Antibody Fv mutants modelled against a DUF2087 domain-containing protein

Target, a DUF2087 domain-containing protein from Lactobacillales: MDITGSFKDSRLQVILRKQKAKEALFEALIDRFEFGRDYSEKEVNEVLAAVYNDYAILRRYLVDTGRLGRDPYGQHYWRAEKKD

Starting antibody Fv: VH: EVQLVESGAEVKKPGASVKVSCKASGYTFTSDSMHWVRQAPGQRLEWMGWILPNIDVTKYSQKFQDRVTITRDTSASTAYMELSSLRSEDTAIYYCARYEREASDSDSGSPPELIVYWGQGTLVTVSS VL: QSALTQPASVSGSPGQSITISCTGTSSDIGGGFFVSWFQQHPGKAPKLMLYDDSKRASGVSSRFSGSKSGNTASLTISGLQAEDEADYYCSSGTSSRTVVFGGGTKLTVL

Predicted structure:
């Protein structure tokens, strides 16, 4: 899936309803984050806002699927390493 | 079963340093954060700092930042807290705590459950 | 950095409800950072009771509930039981990306 450009709201909602397309979206989205870097919530939002205005839904999905780690207080985010 | 086992009690003189270890077993050591919290006798819990072992990033409370160093050895599944320039008021029990977000029955729209595992605590006594 | 403010003690009779307050500033609780609550019995490590402001940890009785408004978080324990007698601590993230605990509240059940 190619996400080099931003999405319109209606296209994103269709993608989020389909499990296979959703997984491909978030695999591509996580590549915008550097390994080994501690991100604030603002910094995560800035990365995601380049893709979609409602970045909070994207951030939540990345955290919930384990692609982004998040501390218990919502202050530190990191790109999770892939597990084998 | 998940376990955090800390090193044994220590007696130190003012001006010395102490290094407490916290060995983790029963889960992936590097997946989430490890925190250090102390409690002086009869006093409140006091957060000292944390480490993200997978990327070796630390953050310290302002009170301790000049004297505390938190490190890890991922091959030994062990975190360390070193406190330097000890004073009598540093007499306390030092806990390591592992915060972990694990999915259970959560699905889209719900965050994973939070679990906190604690070490047994390490008593550090600072006296002349 | 100052501890979050909790009452030093609270008491209640078995079967009653009590509320423990935890007050911070716009730099912690009031800044929208998540609050956790811990129970500590004498000689033991703390136990997580609530997280994400109001979510109960696994195995925690529904008698424990939490809320947050403005600069204040609250822990409410309904149907008090003798085993609820313990110290209770709140904690919050801060704008400096650190964690702060409250001063602790001793709950006595009589």
């Amino acid at each position: 899936m190619d996400i080099t450009g931003s999405f319109k709201d209606s296209r994103l909602q269709v993608i989020l309803r389909k499990q296979k397309a959703k997984e491909a979206l978030f695999e591509a989205l996580i590549d915008r984050f550097e390994f080994g870097r501690d991100y604030s919530e603002k910094e995560v939002n800035e990365v995601l806002a380049a893709v979609y205005n409602d970045y909070a839904i994207l951030r939540r999905y990345l955290v919930d699927t384990g692609r982004l780690g998040r501390d218990p207080y919502g202050q530190h985010y990191w790109r999770a390493e892939k597990k084998d | 079963e998940v376990q955090l086992v800390e090193s044994g009690a220590e007696v130190k003189k003012p001006g010395a340093s102490v290094k407490v270890s916290c060995k983790a077993s029963g889960y992936t050591f590097t997946s989430d954060s490890m925190h250090w919290v102390r409690q002086a006798p009869g006093q409140r819990l006091e957060w000292m700092g944390w480490i993200l072992p997978n990327i070796d990033v630390t953050k310290y409370s302002q009170k301790f930042q000049d004297r505390v160093t938190i490190t890890r050895d991922t091959s030994a599944s062990t975190a360390y807290m070193e406190l330097s320039s000890l004073r009598s008021e540093d007499t306390a029990i030092y806990y390591c705590a592992r915060y972990e977000r694990e999915a259970s029955d959560s699905d889209s729209g719900s965050p994973p459950e939070l679990i906190v595992y604690w070490g047994q605590g390490t008593l550090v006594t600072v006296s002349s | 950095q100052s501890a979050l403010t909790q009452p030093a003690s609270v008491s209640g009779s078995p079967g009653q409800s009590i509320t423990i307050s935890c007050t911070g500033t716009s730099s912690d609780i009031g800044g929208g950072f998540f609050v956790s609550w811990f129970q500590q019995h004498p000689g033991k490590a703390p136990k997580l009771m609530l997280y994400d402001d109001s979510k109960r940890a696994s195995g925690v009785s529904s008698r424990f509930s939490g809320s947050k408004s403005g600069n204040t978080a609250s822990l409410t324990i309904s149907g008090l039981q003798a085993e609820d007698e313990a110290d209770y601590y709140c904690s919050s993230g801060t704008s400096s990306r650190t964690v702060v605990f409250g001063g602790g509240t001793k709950l006595t059940v009589l």

The site includes the target loop from Asp71 to His76 and the flanking strand residues Arg70, Tyr77 and Trp78. Around them lie a loop from Gly36 to Ser40 and helical residues such as Gln19, Val63 and Asp64. All structures and binding effects here are computed, and none is measured. Numbering is sequential along each chain and follows no antibody scheme. Binder residues are labelled heavy-chain or light-chain, and all others belong to the target. Each mutant is built on and compared with the best design so far, called the parent sequence.

Predicted affinity after heavy-chain p.Ile55Tyr and light-chain p.Thr98Pro stands below that of the starting sequence. The mutations put a larger, aromatic side chain in CDR-H2 and a backbone constraint in CDR-L3. Neither antibody can be placed reliably on the target, so contacts cannot explain the difference. The starting sequence remains the parent.

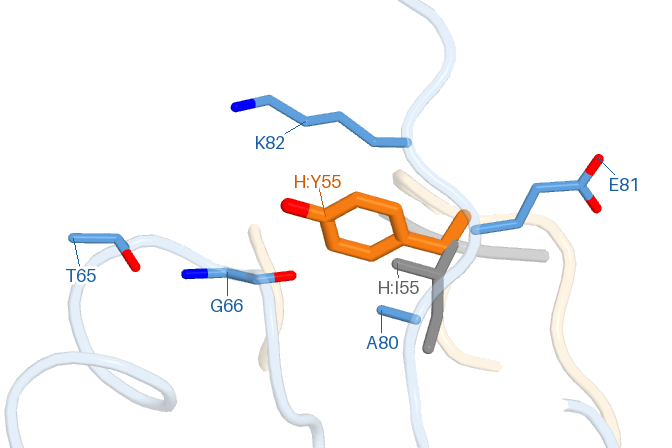
Heavy-chain p.Ile55Tyr near target Thr65, Gly66 and Glu81, with the old binder laid onto the new pose, the old side chain gray, the new one orange and target residues blue. In every panel, a dashed line is a polar contact in that particular model; the discussion ignores those that don't recur across predictions.

The pairing of heavy-chain p.Leu114Ile with light-chain p.Ser36Thr is predicted to be favorable against this target. A defined binding mode emerges, in which light-chain Thr36 of CDR-L1 rests against target Tyr73, while heavy-chain Ile114 of CDR-H3 makes no consistent contact. Threonine keeps the hydroxyl and adds a methyl group that may fit against the ring, although the two mutations are not tested separately. Both enter the parent sequence.

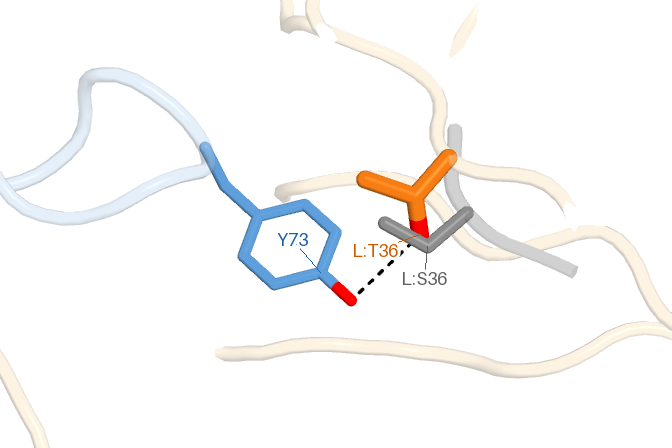
Light-chain p.Ser36Thr beside target Tyr73.

The computed effect of heavy-chain p.Tyr99Lys, p.Arg101Tyr and p.Asp107Ala, all in CDR-H3, is strongly unfavorable for binding. In the parent sequence, heavy-chain Tyr99 lies against Pro72 and Tyr73 and hydrogen bonds to the latter. Heavy-chain Arg101 touches the similarly charged Arg70, and heavy-chain Asp107 has no stable partner. The mutant has no dependable placement. Replacing a packed ring with a charged, flexible lysine may cost more than any relief of repulsion returns, and the parent sequence is kept.

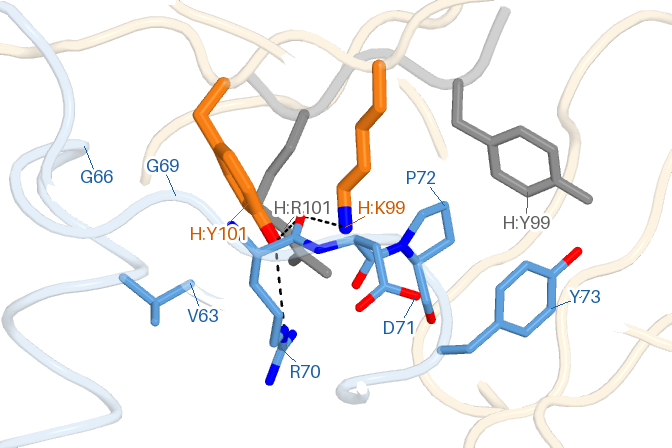
Heavy-chain p.Arg101Tyr and p.Tyr99Lys with target Val63, Arg70, Pro72 and Tyr73.

Carrying heavy-chain p.Pro112Ser with light-chain p.Gly93Asp and p.Val99Ile, the binder is predicted to bind far worse than the parent sequence. Beforehand, heavy-chain Pro112 of CDR-H3 grazes Asp64. In CDR-L3, light-chain Gly93 brushes Tyr73 and Gln75, and light-chain Val99 sits against Tyr73. The defined binding mode disappears, possibly because two larger side chains crowd Tyr73 or because CDR-H3 loosens without the proline. The mutations are dropped.

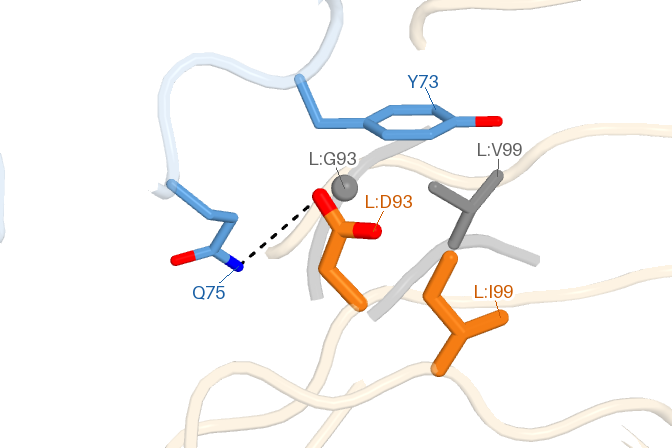
Light-chain p.Gly93Asp and p.Val99Ile with target Tyr73 and Gln75.

After heavy-chain p.Leu52Ile and p.Tyr99Phe with light-chain p.Ser92Gly, the binder is expected to bind more tightly. In CDR-H2, heavy-chain Leu52 touches only His76, whereas the differently branched isoleucine also reaches Trp78. Heavy-chain Phe99 keeps Pro72 but gives up the packing and hydrogen bond with Tyr73, so the hydroxyl appears dispensable. Light-chain residue 92 only skims Tyr73 in either form. Elsewhere, heavy-chain Ile55 gains Arg37, and light-chain Thr98 loses a backbone hydrogen bond to Gln75. Broader CDR-H2 packing is a plausible source of the gain, and all three mutations are carried forward.

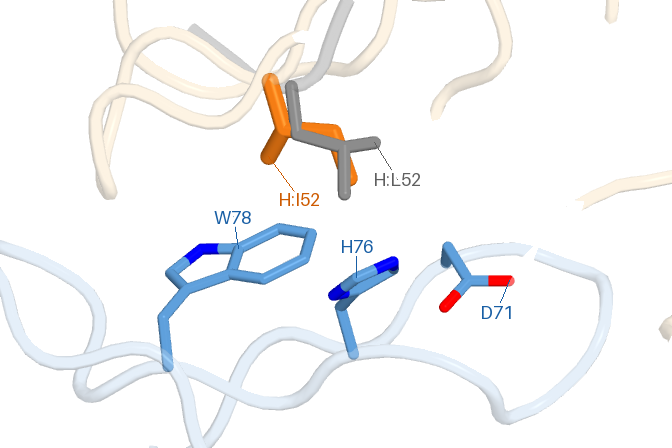
Heavy-chain p.Leu52Ile with target Asp71, His76 and Trp78.

For the mutant combining heavy-chain p.Phe99Tyr with light-chain p.Phe34Val and p.Thr36Ser, predicted affinity declines sharply. In the parent sequence, light-chain Phe34 of CDR-L1 covers Arg70, Tyr73 and Gly74 and forms a backbone-to-backbone hydrogen bond with Tyr73. Light-chain Thr36 packs and hydrogen bonds with that same tyrosine, and heavy-chain Phe99 meets Pro72. The mutant cannot be positioned with confidence and is discarded. Since heavy-chain Tyr99 is compatible with an earlier complex, the two smaller light-chain side chains are the likelier cause.

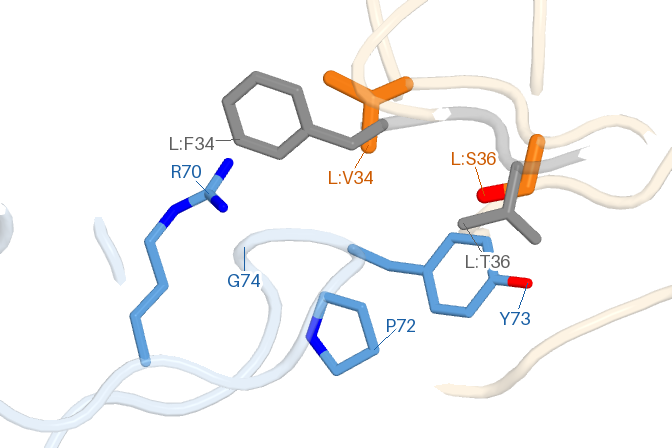
Light-chain p.Phe34Val and p.Thr36Ser with target Arg70, Pro72, Tyr73 and Gly74.

Modelled affinity after heavy-chain p.Trp50Gln with light-chain p.Asp52Gln and p.Gly92Phe stands far below that of the parent sequence, which is retained. Heavy-chain Trp50 of CDR-H2 spans Asp71, Tyr73, Gln75 and His76, and light-chain Asp52 of CDR-L2 forms a salt bridge with Arg70. Glutamine supplies neither the broad ring nor the charge, and phenylalanine adds bulk where light-chain Gly92 just reaches Tyr73. Any of these could explain why no convincing complex is found.

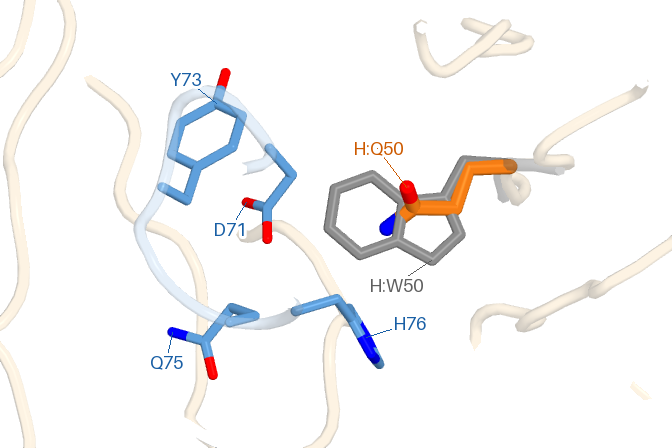
Heavy-chain p.Trp50Gln with target Asp71, Tyr73, Gln75 and His76, the mutant laid onto the earlier design's pose.

Together, heavy-chain p.Pro112Tyr and light-chain p.Phe33Ile and p.Ser91Arg are computed to be highly unfavorable. In the parent sequence, heavy-chain Pro112 lies against Asp64 and light-chain Phe33 against Gln75, while light-chain Ser91 of CDR-L3 touches and hydrogen bonds to Tyr73. The mutant has no settled orientation and is not kept. A long, charged arginine may fit poorly in the serine's place, though its share cannot be separated from the others.

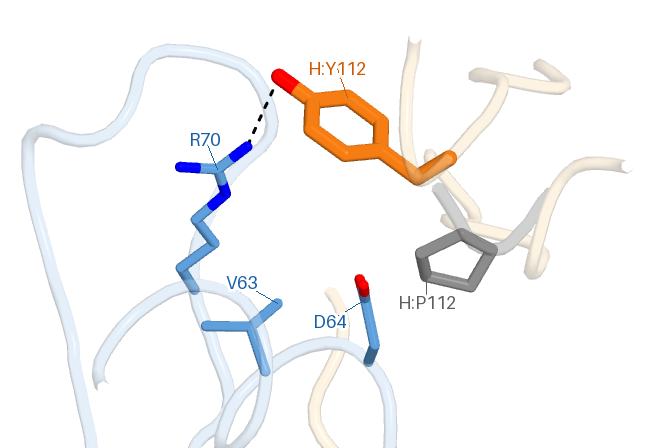
Heavy-chain p.Pro112Tyr with target Val63, Asp64 and Arg70.

The predicted effect of heavy-chain p.Ser110Lys with light-chain p.Phe34Tyr is unfavorable for binding. Heavy-chain residue 110 of CDR-H3 has no lasting contact before or after, but the antibody sits differently on the target. Light-chain Tyr34 touches Tyr73 and Gln75, loses Arg70 and Gly74, and makes its backbone hydrogen bond to Gln75 instead of Tyr73. The contacts do not reveal which mutation drives the shift, and neither is kept from this mutant.

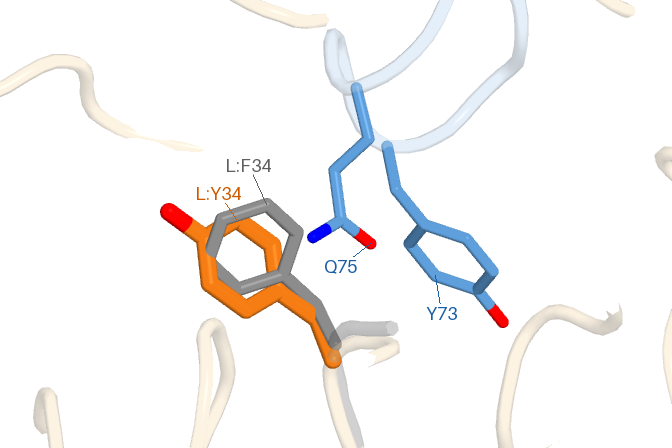
Light-chain p.Phe34Tyr with target Tyr73 and Gln75, the old binder laid onto the new pose.

Carrying heavy-chain p.Ser104Arg with light-chain p.Phe34Ser and p.Val99Pro, the binder is modelled to bind worse than the parent sequence. Heavy-chain residue 104 of CDR-H3 keeps its backbone hydrogen bond with Asp64, and light-chain Pro99 still meets Tyr73. Light-chain Ser34 also touches Tyr73, but loses the backbone bond and the reach to Arg70 and Gly74. Heavy-chain contacts with Val63, Pro72 and Gln75 vanish too. Losing the ring plausibly loosens the fit around the loop, and the parent sequence stands.

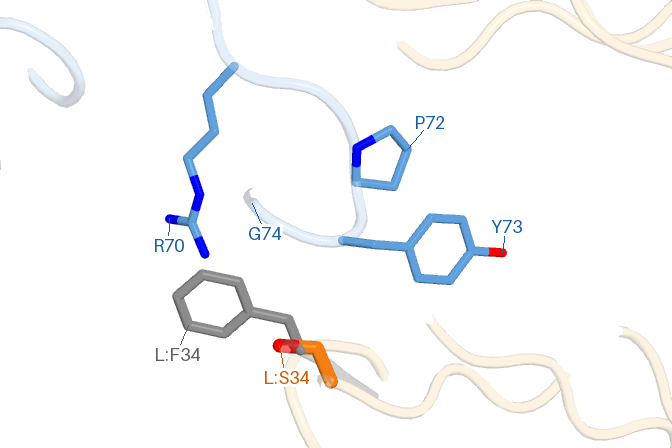
Light-chain p.Phe34Ser with target Arg70, Pro72, Tyr73 and Gly74.

After heavy-chain p.Ile52Leu, p.Asn54Tyr and p.Arg101Lys, the binder is expected to bind more loosely. Heavy-chain Leu52 keeps Trp78 but not His76, and heavy-chain residue 54 trades Trp78 for Glu81. Heavy-chain Lys101 loses the arginine's contact with Val63 while leaving a positive charge near Arg70. Heavy-chain Trp50 also parts from Asp71 and Gln75, and heavy-chain Ile55 from Trp78. Thinner packing without relief of repulsion may account for the result, and the mutant is set aside.

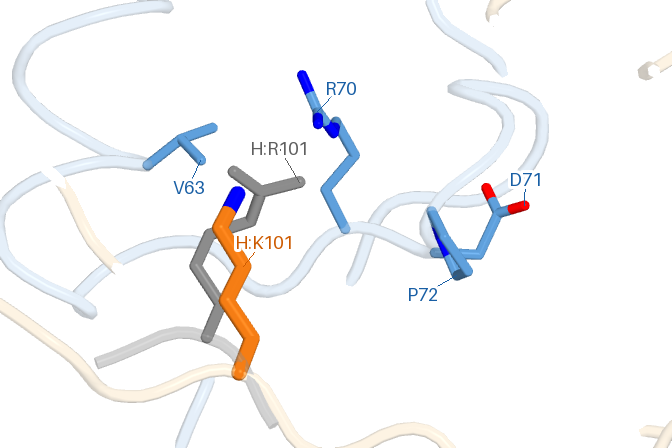
Heavy-chain p.Arg101Lys with target Val63, Arg70, Asp71 and Pro72.

For the mutant with heavy-chain p.Ile55Leu and p.Pro112Ala and light-chain p.Phe34Tyr, computed affinity falls steeply. In the parent sequence, heavy-chain Ile55 bridges Gly36, Arg37, Asp38 and Trp78, heavy-chain Pro112 meets Asp64, and light-chain Phe34 holds the Tyr73 loop. No reliable complex remains to inspect. Altered branching in CDR-H2 or a more flexible CDR-H3 could contribute, and the parent sequence is unchanged.

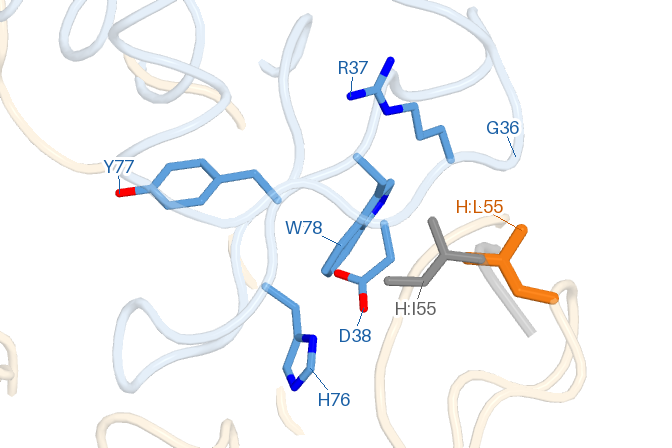
Heavy-chain p.Ile55Leu with target Gly36, Arg37, Asp38 and Trp78, the mutant laid onto the earlier design's pose.

Predicted affinity after light-chain p.Phe33Ser, p.Phe34Tyr and p.Ala57Pro stands above that of the parent sequence. Here light-chain Tyr34 preserves the contacts with Arg70, Tyr73 and Gly74, including the backbone hydrogen bond. Light-chain Ser33 only grazes Tyr73 and Gln75, and light-chain residue 57 of CDR-L2 still has no regular partner. Heavy-chain Ile55 exchanges Gly36 and Arg37 for His76, and light-chain Arg97 stops packing against Gln75. These contacts do not readily explain the gain. The same tyrosine appears in two poorer mutants, so its value may depend on the accompanying mutations. All three are carried forward.

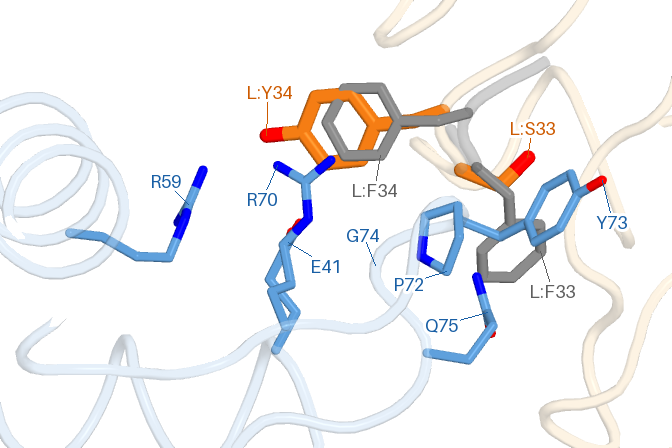
Light-chain p.Phe34Tyr and p.Phe33Ser with target Arg70, Tyr73, Gly74 and Gln75.

The combination of heavy-chain p.Pro112Phe with light-chain p.Tyr34Ser and p.Ser91Tyr is predicted to be very unfavorable. It removes the ring covering Arg70, Tyr73 and Gly74, and places rings where light-chain Ser91 bonds to Tyr73 and heavy-chain Pro112 meets Asp64. The binding mode becomes uncertain, perhaps because Tyr73 is left uncovered on one side and crowded on another. None of the mutations is retained.

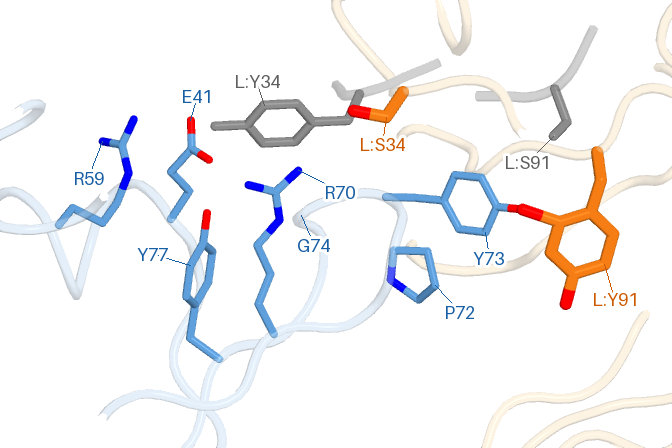
Light-chain p.Tyr34Ser and p.Ser91Tyr with target Arg70, Pro72, Tyr73 and Gly74.

The modelled effect of heavy-chain p.Asp32Leu and p.Trp50Asn with light-chain p.Arg97Leu is unfavorable for binding. Heavy-chain residue 32 of CDR-H1 touches Trp78 either way, but heavy-chain Asn50 loses the tryptophan's hold on Asp71, Gln75 and His76. Light-chain Arg97 of CDR-L3 provides a salt bridge to Asp38 and hydrogen bonds to Gln75 and His76, whereas leucine merely rests against the latter two. Light-chain Thr94 and Thr98 gain backbone bonds to Gln75, while the heavy chain loses further contacts with Val63, Asp64 and His76. The new bonds apparently fail to compensate, and the parent sequence is kept.

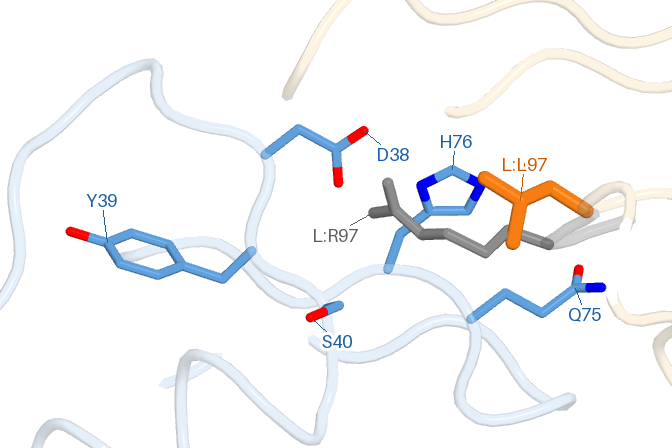
Light-chain p.Arg97Leu with target Asp38, Ser40, Gln75 and His76.

The best design therefore carries heavy-chain p.Leu52Ile, p.Tyr99Phe and p.Leu114Ile with light-chain p.Phe33Ser, p.Phe34Tyr, p.Ser36Thr, p.Ala57Pro and p.Ser92Gly. It is predicted to bind far better than the starting antibody, with moderate confidence in the modelled interface.

Final sequence: VH: EVQLVESGAEVKKPGASVKVSCKASGYTFTSDSMHWVRQAPGQRLEWMGWIIPNIDVTKYSQKFQDRVTITRDTSASTAYMELSSLRSEDTAIYYCARFEREASDSDSGSPPEIIVYWGQGTLVTVSS VL: QSALTQPASVSGSPGQSITISCTGTSSDIGGGSYVTWFQQHPGKAPKLMLYDDSKRPSGVSSRFSGSKSGNTASLTISGLQAEDEADYYCSGGTSSRTVVFGGGTKLTVL

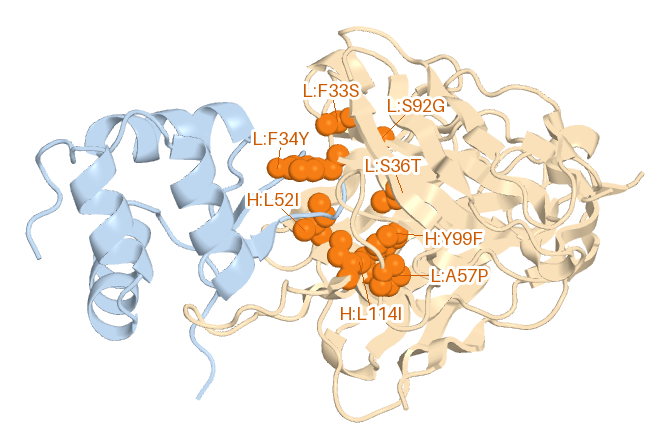
The whole final complex, with the target pale blue, the binder pale orange and side chains that differ from the start as orange spheres.

The predictions favor a close fit around target Tyr73, formed by an aromatic ring at light-chain position 34, small hydrogen-bonding side chains at light-chain Thr36 and Ser91, and packing from light-chain Val99 and heavy-chain His35. Hydrophobic heavy-chain Phe99 and Ile114 cover the adjacent Pro72. The surface around His76 and Trp78 favors the broad ring of heavy-chain Trp50 and the beta-branched heavy-chain Ile52 and Ile55. Salt bridges join light-chain Asp52 to Arg70 and light-chain Arg97 to Asp38, while heavy-chain Pro112 and the backbone of heavy-chain Ser104 engage Asp64.

Because every mutant combines mutations, preferences at single positions remain inferences. Within that limit, the predictions argue against shrinking light-chain residue 34, adding bulk or charge at light-chain positions 91 to 93, putting a charge at heavy-chain position 99, replacing heavy-chain Trp50 or Pro112, and removing either salt bridge.